Substitutions in an antibody Fv modelled against the KDP operon transcriptional regulator

The starting design was an antibody Fv set against the KDP operon transcriptional regulator of Gammaproteobacteria, with CDR-H3 lying along a target strand and CDR-L1 and CDR-L3 covering the hydrophobic surface beside it. All structures and effects described here came from computation, and none was measured experimentally.

Target sequence: MTNVLIVEDEQAIRRFLRAALEGDGLRVYEAETLQRGLLEAATRKPDLIILDLGLPDGDGNDFIRDLRQWSAIPIIVLSARSEENG

Starting design: VH: EVQLVESGGGVVQPGRSLRLSCAASGFTFSSYYMHWVRQAPGKGLEWVAVIWYDGSPKYYADSVKGRFTISRDNSKSTLYLQMNNLRAEDTAVYYCARNREHDPWLVLNNLGYLEYWGQGTLVTVSS VL: QSVLTQPPSVSAAPGQKVTISCSGSSSNILLLDVSWYQQLPGTAPKLLIYDNSKRPSGIPDRFSGSKSGTSATLGITGLQTGDEADYYCGTFDILKLTGVFGGGTKLTVL

Predicted structure:
């Protein structure tokens, strides 16, 4: 069973993604902040992370850099500004 | 100029093995994700495998999992596909394809397109 | 059955416009970007559109792409006889953890 961590502060987006993913038989964990997201990634060991770069507690690019110090877990980025983050 | 040249195709019997190679030139091979895509005669494109620029992770289509292994040798600018336990349905032209340059973040968003393709090598699996 | 659904064929006269649809799901087109490929008879596929709507260098602006929800569309205006080809949409699928393609659309210019 594939485990997915959603790191997203907007409840409507989390609800939408959870419904779609659980409907396809995936197990979903959520985090509302980047700090919580790093904790959940380390403890839950998800198979995939869906990450909103625009969270209020920091820079999503720093999350990715920190995660890559110890993990190659696949990431999908949700961001209106992904092309600006070269 | 970017060039991708596949080799190693041929006619083999079911159950046998074959190893495909893709020689890359004209770019920094180690900076790119690489893919194998196949096309059965008269059929559409089927994605076979992808390998990250540094060799891991690797992903495979369900139809080839456990039988095929994608690999790369960055010092030789060469991509490989080891195909074991071949079946008639593996008959296809096999293409080597280059993704866009990796970003340092290793995100799946970058796997959505294949920028350059080789000419293909034909694999025929028949008795 | 391809994971992404395309019409098997479309046709129009030279100079006209066509669109080619690509229907996917929440595990692919909704979350990830769509690319389009042109395959001229007897040749390898060629990238036509990436990141839903962007054109590589050398692709004329009469080719366009868009995405809405779980669907993507390729538009071709000013059709030329040299546009006769098979067209494929492609993306990545997070459930399969692999690339996926549509079944292809044969464009005929009449």

Numbering is sequential along each chain; binder residues are marked VH or VL, and unmarked ones are the target's. VH V107, L108 and N109 followed the strand from I75 to V77, while VH W105 and L106 met the helix carrying I64 and R68. VL L30 rested on helical F16, VL L32 and I94 converged on I76, and VL L95 touched loop residue L26. Each mutant was built from and compared with the best design so far, called the reference.

1. VH N109Y was combined with VL L30N. The asparagine had lain against I76 and V77, hydrogen bonding to the V77 backbone, and the leucine had covered F16. The modelled interaction got weaker. No reliable pose emerged, so the cause is uncertain: a ring may have crowded the strand, or an amide may have been a poor partner for F16.

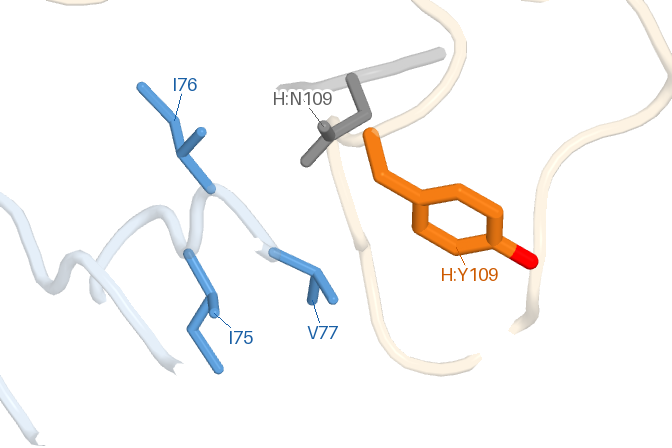
VH N109Y beside target I75, I76 and V77, with the old side chain gray, the new one orange and the target's residues blue. Each close-up shows one of several predicted models, with close polar atoms joined by dashes; some don't hold up in repeat predictions, and the text doesn't count them.

2. VH W105G/V107I changed two CDR-H3 residues. The tryptophan had leaned on I64 and made a backbone hydrogen bond to R68; the valine had touched I75 and V77. Computed binding was essentially unchanged. Glycine kept the hydrogen bond but lost I64, isoleucine retained both strand contacts, and VH N109 slipped off I76. Either the indole contributed little or the larger isoleucine offset its loss.

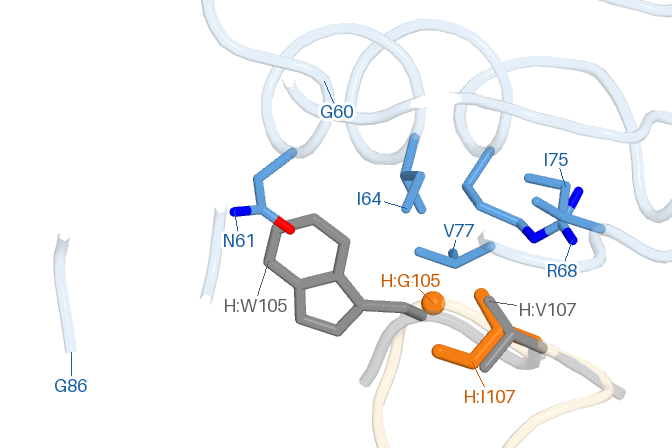
VH W105G/V107I with target residues including I64, R68, I75 and V77.

3. VH N109E replaced only the amide that bonded to the V77 backbone. Computed binding fell sharply, and the Fv could not be placed with confidence. Asparagine can donate a hydrogen bond, whereas charged glutamate cannot, and burying a carboxylate against a hydrophobic strand was probably costly too.

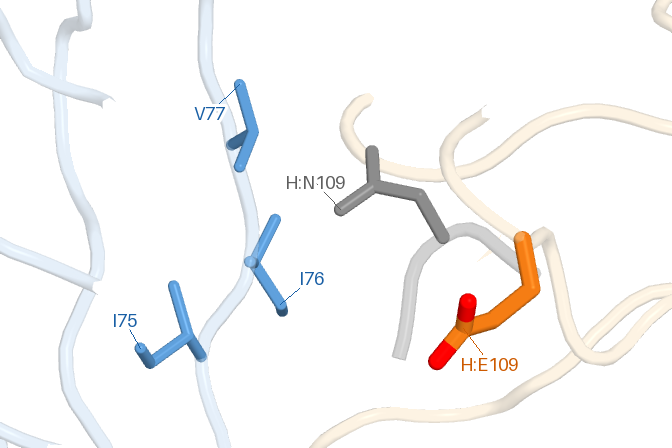
VH N109E laid onto the earlier design's pose, beside target I75, I76 and V77.

4. VH N110G removed the next side chain along, which had no persistent target contact. It was predicted to be tolerated, without gain, and the reference stood. Glycine made no lasting contact either, although the pose shifted and VL L31 reached I50 and I76. This side chain seemed dispensable.

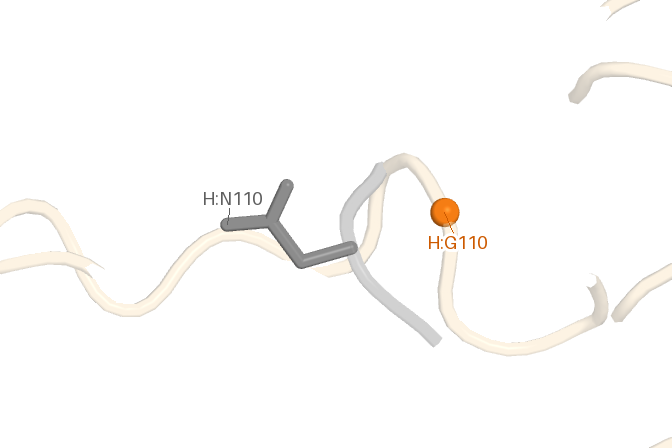
VH N110G, with no target residue close enough to be drawn.

5. In VH Y59F/L106Y, the original CDR-H2 tyrosine had grazed P74, and the leucine had lain against R68 with a backbone hydrogen bond to it. The mutant was predicted to bind about as well as the reference. VH F59 had no steady contact, while VH Y106 preserved both interactions with R68, presumably because a ring can also lie along an arginine.

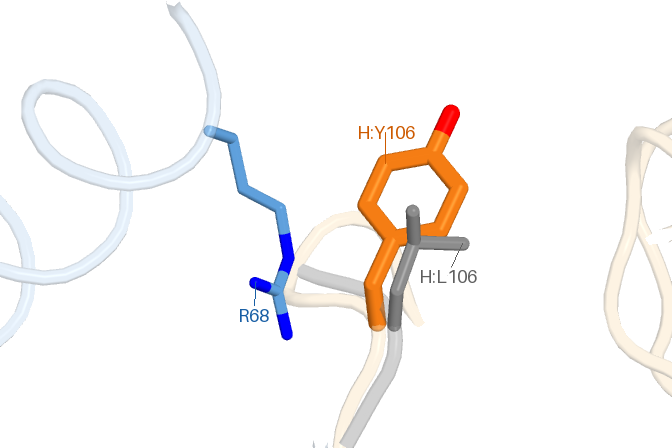
VH L106Y next to target R68.

6. VL S26T/L95A altered CDR-L1 and CDR-L3. The serine had brushed A20 and D24, and the leucine had sat against L26. Computed binding went up, and this mutant became the reference. Threonine settled on A20, while alanine only skimmed T2, D24 and L26; elsewhere, VH W105 lost its bond to R68 and VH V107 its contact with V77. The added methyl may have suited the small helical alanine, or trimming the leucine may have eased the fit, but the two effects were not separated.

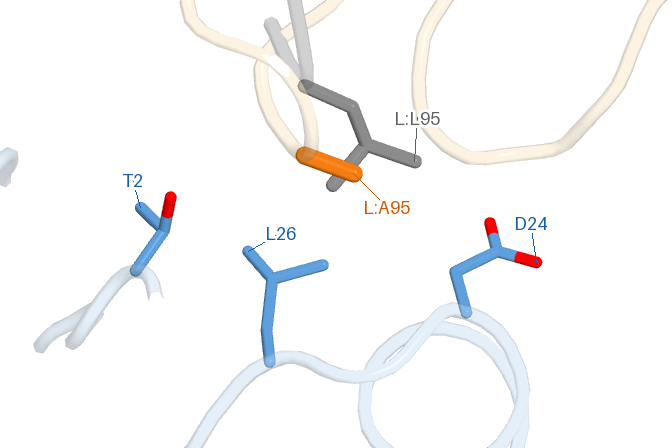
VL L95A near target T2, D24 and L26.

7. VL L32W/I94Y introduced two aromatics. The leucine had touched I76, and the isoleucine had nestled among L48, I50 and I76. The pair was predicted to be severely damaging, and no dependable pose was found. Two large rings converging on one patch of sheet plausibly exceeded the available room.

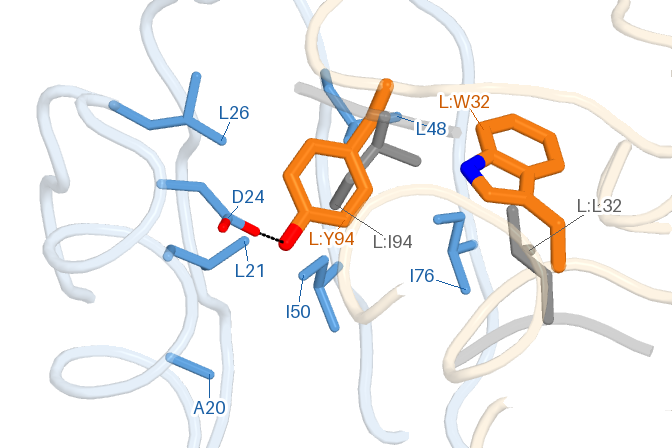
VL L32W/I94Y with target residues including L48, I50 and I76.

8. VH L106I exchanged isomers at a position that now only grazed I75. The mutant was predicted to bind worse. Isoleucine made just a glancing contact with R68, which explains little. Since tyrosine had been tolerated here in an earlier pair, branching next to the backbone was a likelier problem than size.

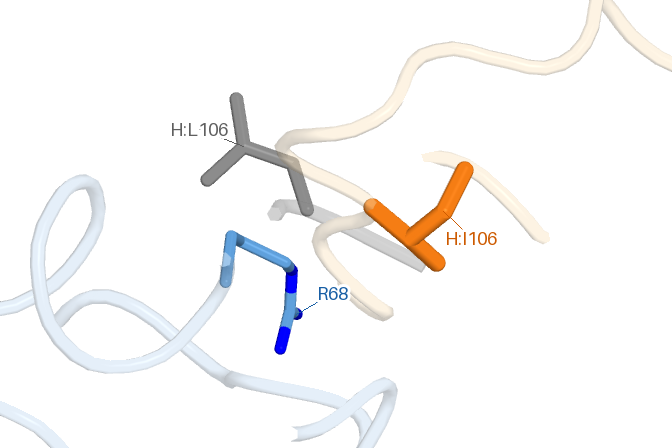
VH L106I near target R68, with the old binder laid onto the new pose.

9. VL I94Q/A95R changed the CDR-L3 isoleucine seated on L48, I50 and I76, along with the alanine skimming T2, D24 and L26. The modelled interaction became much weaker, leaving no trustworthy pose. Glutamine would put a polar group on a greasy surface and arginine would add bulk and charge, so either could have been responsible.

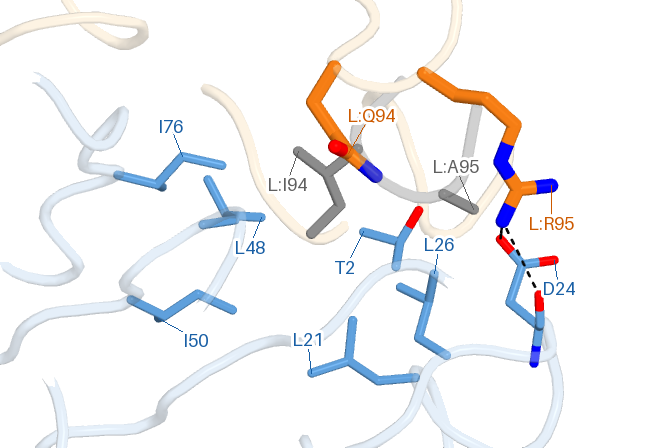
VL I94Q/A95R with target residues including D24, L26, L48, I50 and I76.

10. VL L31Y enlarged a CDR-L1 leucine that had been touching L17. Computed binding dropped steeply. Yet tyrosine reached F16, L78 and A80 and made a backbone hydrogen bond to S79, and VH V107 regained V77. The new contacts do not explain the loss; perhaps the ring could not fit where leucine had and settled for a poorer site.

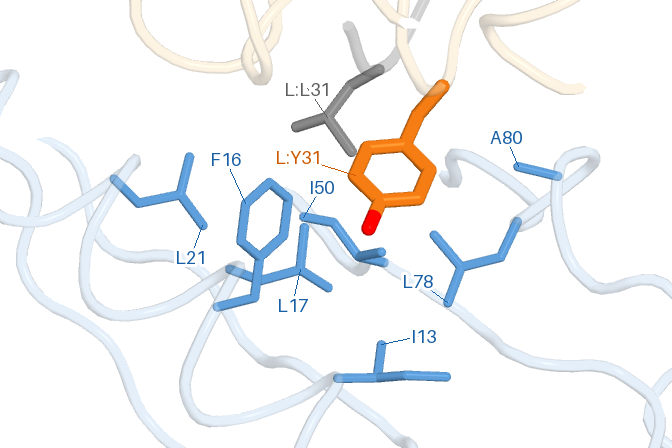
VL L31Y among target residues including F16, L17, L78 and A80.

11. VH N109K was paired with VL S27G. The asparagine had bonded to the V77 backbone and the serine to D24. This mutant was predicted to bind far worse. Both hydrogen bonds disappeared, with lysine only brushing V77 and S79 and glycine hardly reaching D24. Either loss could have mattered, though the result fitted the earlier signs that the strand favored a short, neutral amide.

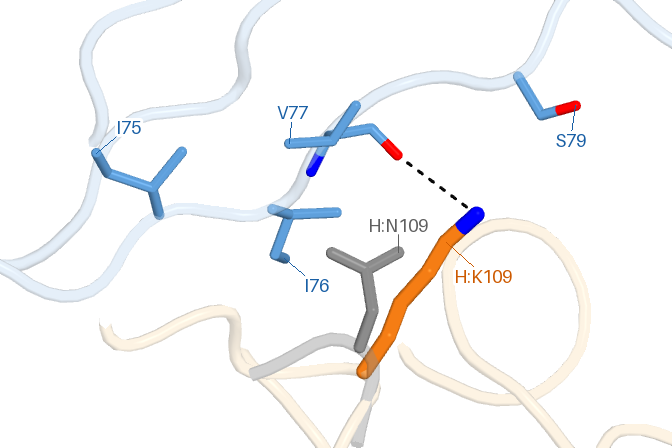
VH N109K beside target I75, I76, V77 and S79.

12. VL L32S/D33T replaced the leucine on I76 and an aspartate with no stable contact. The modelled interaction weakened greatly. Neither new residue engaged the target and the pose moved, although VH W105 regained its bond to R68 and VH L108 picked up I75. Uncovering I76 was the likelier cause, but the aspartate was never changed alone.

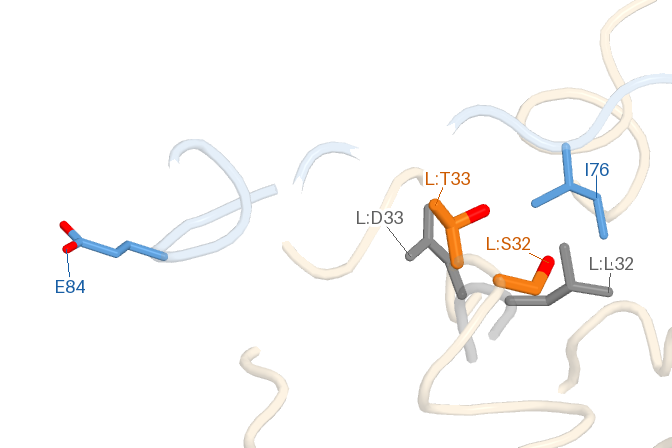
VL L32S/D33T with target I76 and E84.

13. VL L30P/I94V altered the leucine on F16 and the isoleucine on L48, I50 and I76. Computed binding went down by a wide margin. Proline left F16 and scarcely touched S79, while valine retained only I76. Both shorter side chains gave up hydrophobic contact, and proline may also have distorted CDR-L1.

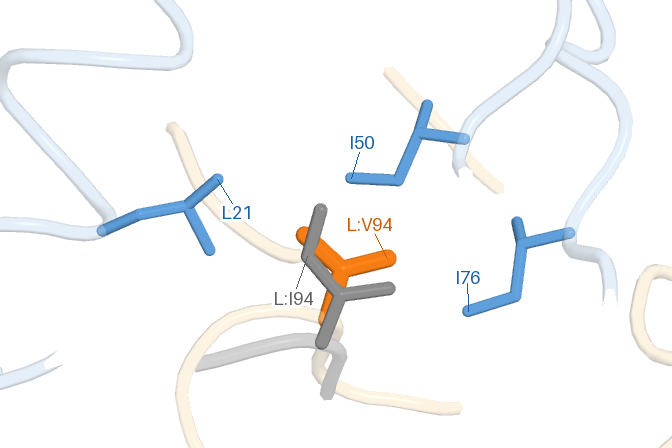
VL I94V near target L21, I50 and I76, with the old binder laid onto the new pose.

14. VH L108M came with VL L30Y. The VH leucine had contacted L48, P74 and I76 and paired its backbone with I75; the VL leucine had covered F16. The combination was predicted to be advantageous and became the reference. Methionine kept those interactions except for L48, while tyrosine spanned both F16 and L17. Broader coverage of the helix is an attractive explanation, though methionine's flexibility may also have helped.

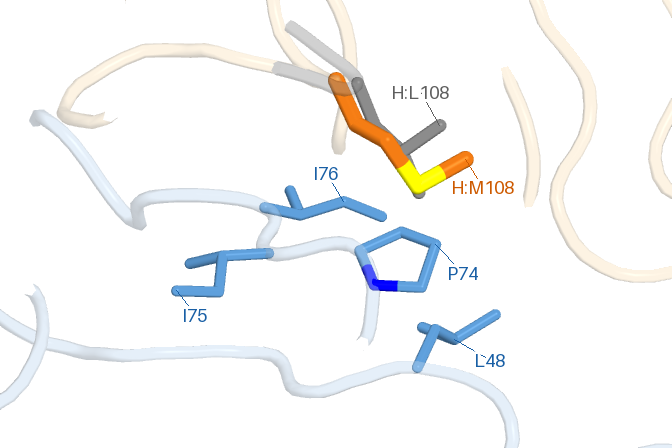
VH L108M against target L48, P74, I75 and I76.

15. VH V107I appeared again, this time alone, at a point when the valine only grazed R68 and I75. The modelled interaction got stronger, and the substitution was carried forward. Isoleucine lay against I75 and V77, although VH W105 lost a contact with R65. The extra carbon probably closed a gap to the strand. In mutant 2, that benefit may have been masked by VH W105G, or absent because valine already reached both residues.

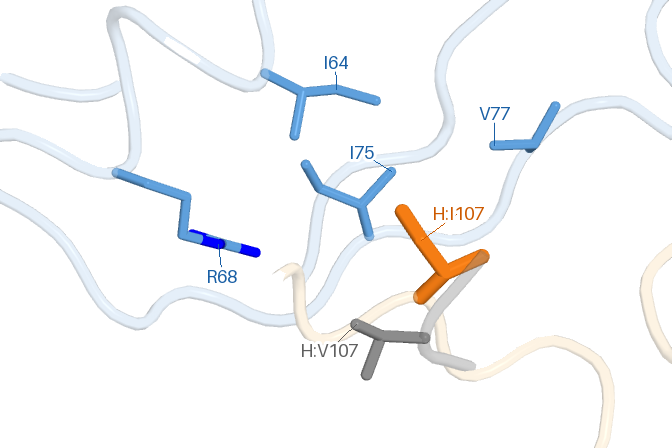
VH V107I with target I64, R68, I75 and V77.

16. VL Y30R/I94F replaced the tyrosine over F16 and L17 and the isoleucine, which now touched L26 and L48 and made a backbone hydrogen bond to T2. The pair was predicted to be highly damaging. With no credible pose, the reason remained open: arginine may have mismatched the hydrophobic helix face, or phenylalanine may have overfilled its site.

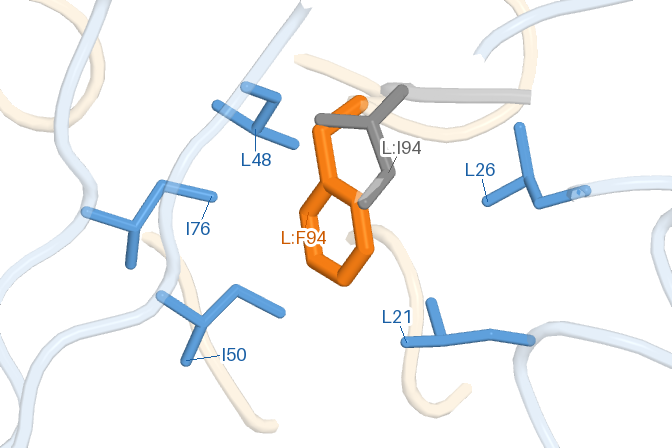
VL I94F among target L21, L26, L48, I50 and I76.

The best design overall was mutant 15, carrying VH V107I/L108M and VL S26T/L30Y/L95A. It was predicted to bind far better than the start, with a confidently modelled interface.

Final design: VH: EVQLVESGGGVVQPGRSLRLSCAASGFTFSSYYMHWVRQAPGKGLEWVAVIWYDGSPKYYADSVKGRFTISRDNSKSTLYLQMNNLRAEDTAVYYCARNREHDPWLIMNNLGYLEYWGQGTLVTVSS VL: QSVLTQPPSVSAAPGQKVTISCSGSTSNIYLLDVSWYQQLPGTAPKLLIYDNSKRPSGIPDRFSGSKSGTSATLGITGLQTGDEADYYCGTFDIAKLTGVFGGGTKLTVL

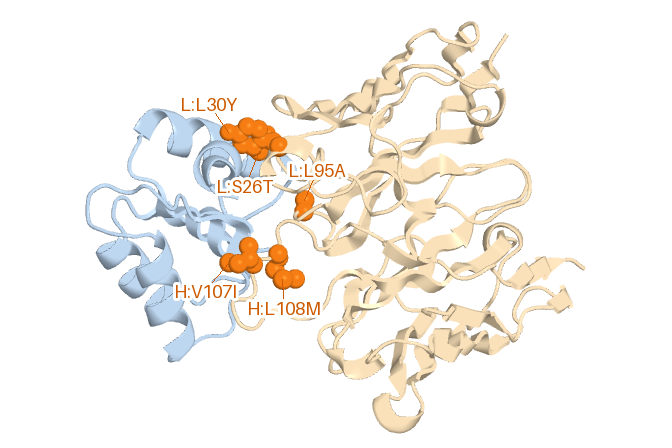
The whole final complex, with the target pale blue, the binder pale orange and side chains that differ from the start as orange spheres.

The predictions favored a binder that paired with the target strand and covered the adjoining hydrophobic surface closely. In CDR-H3, that meant backbone hydrogen bonds from VH L106 and M108 to I75, isoleucine at VH 107 over I75 and V77, and asparagine at VH 109 bonding to the V77 backbone. On the light chain, they favored aliphatic residues at VL 31 for L21 and I50, VL 32 for I76, and VL 94 for L26 and L48. Tyrosine at VL 30 over F16 and L17, threonine at VL 26 against A20 and alanine at VL 95 also belonged to the preferred design, while VL S27 supplied a hydrogen bond to D24.

The clearest things to avoid, each tested alone, were glutamate at VH 109, isoleucine at VH 106 and tyrosine at VL 31. Paired substitutions also argued against polar residues at VL 30, 32 or 94, rings at VL 32 or 94, and shortening VL 94. In these models, added bulk helped only where the target appeared to have room for it.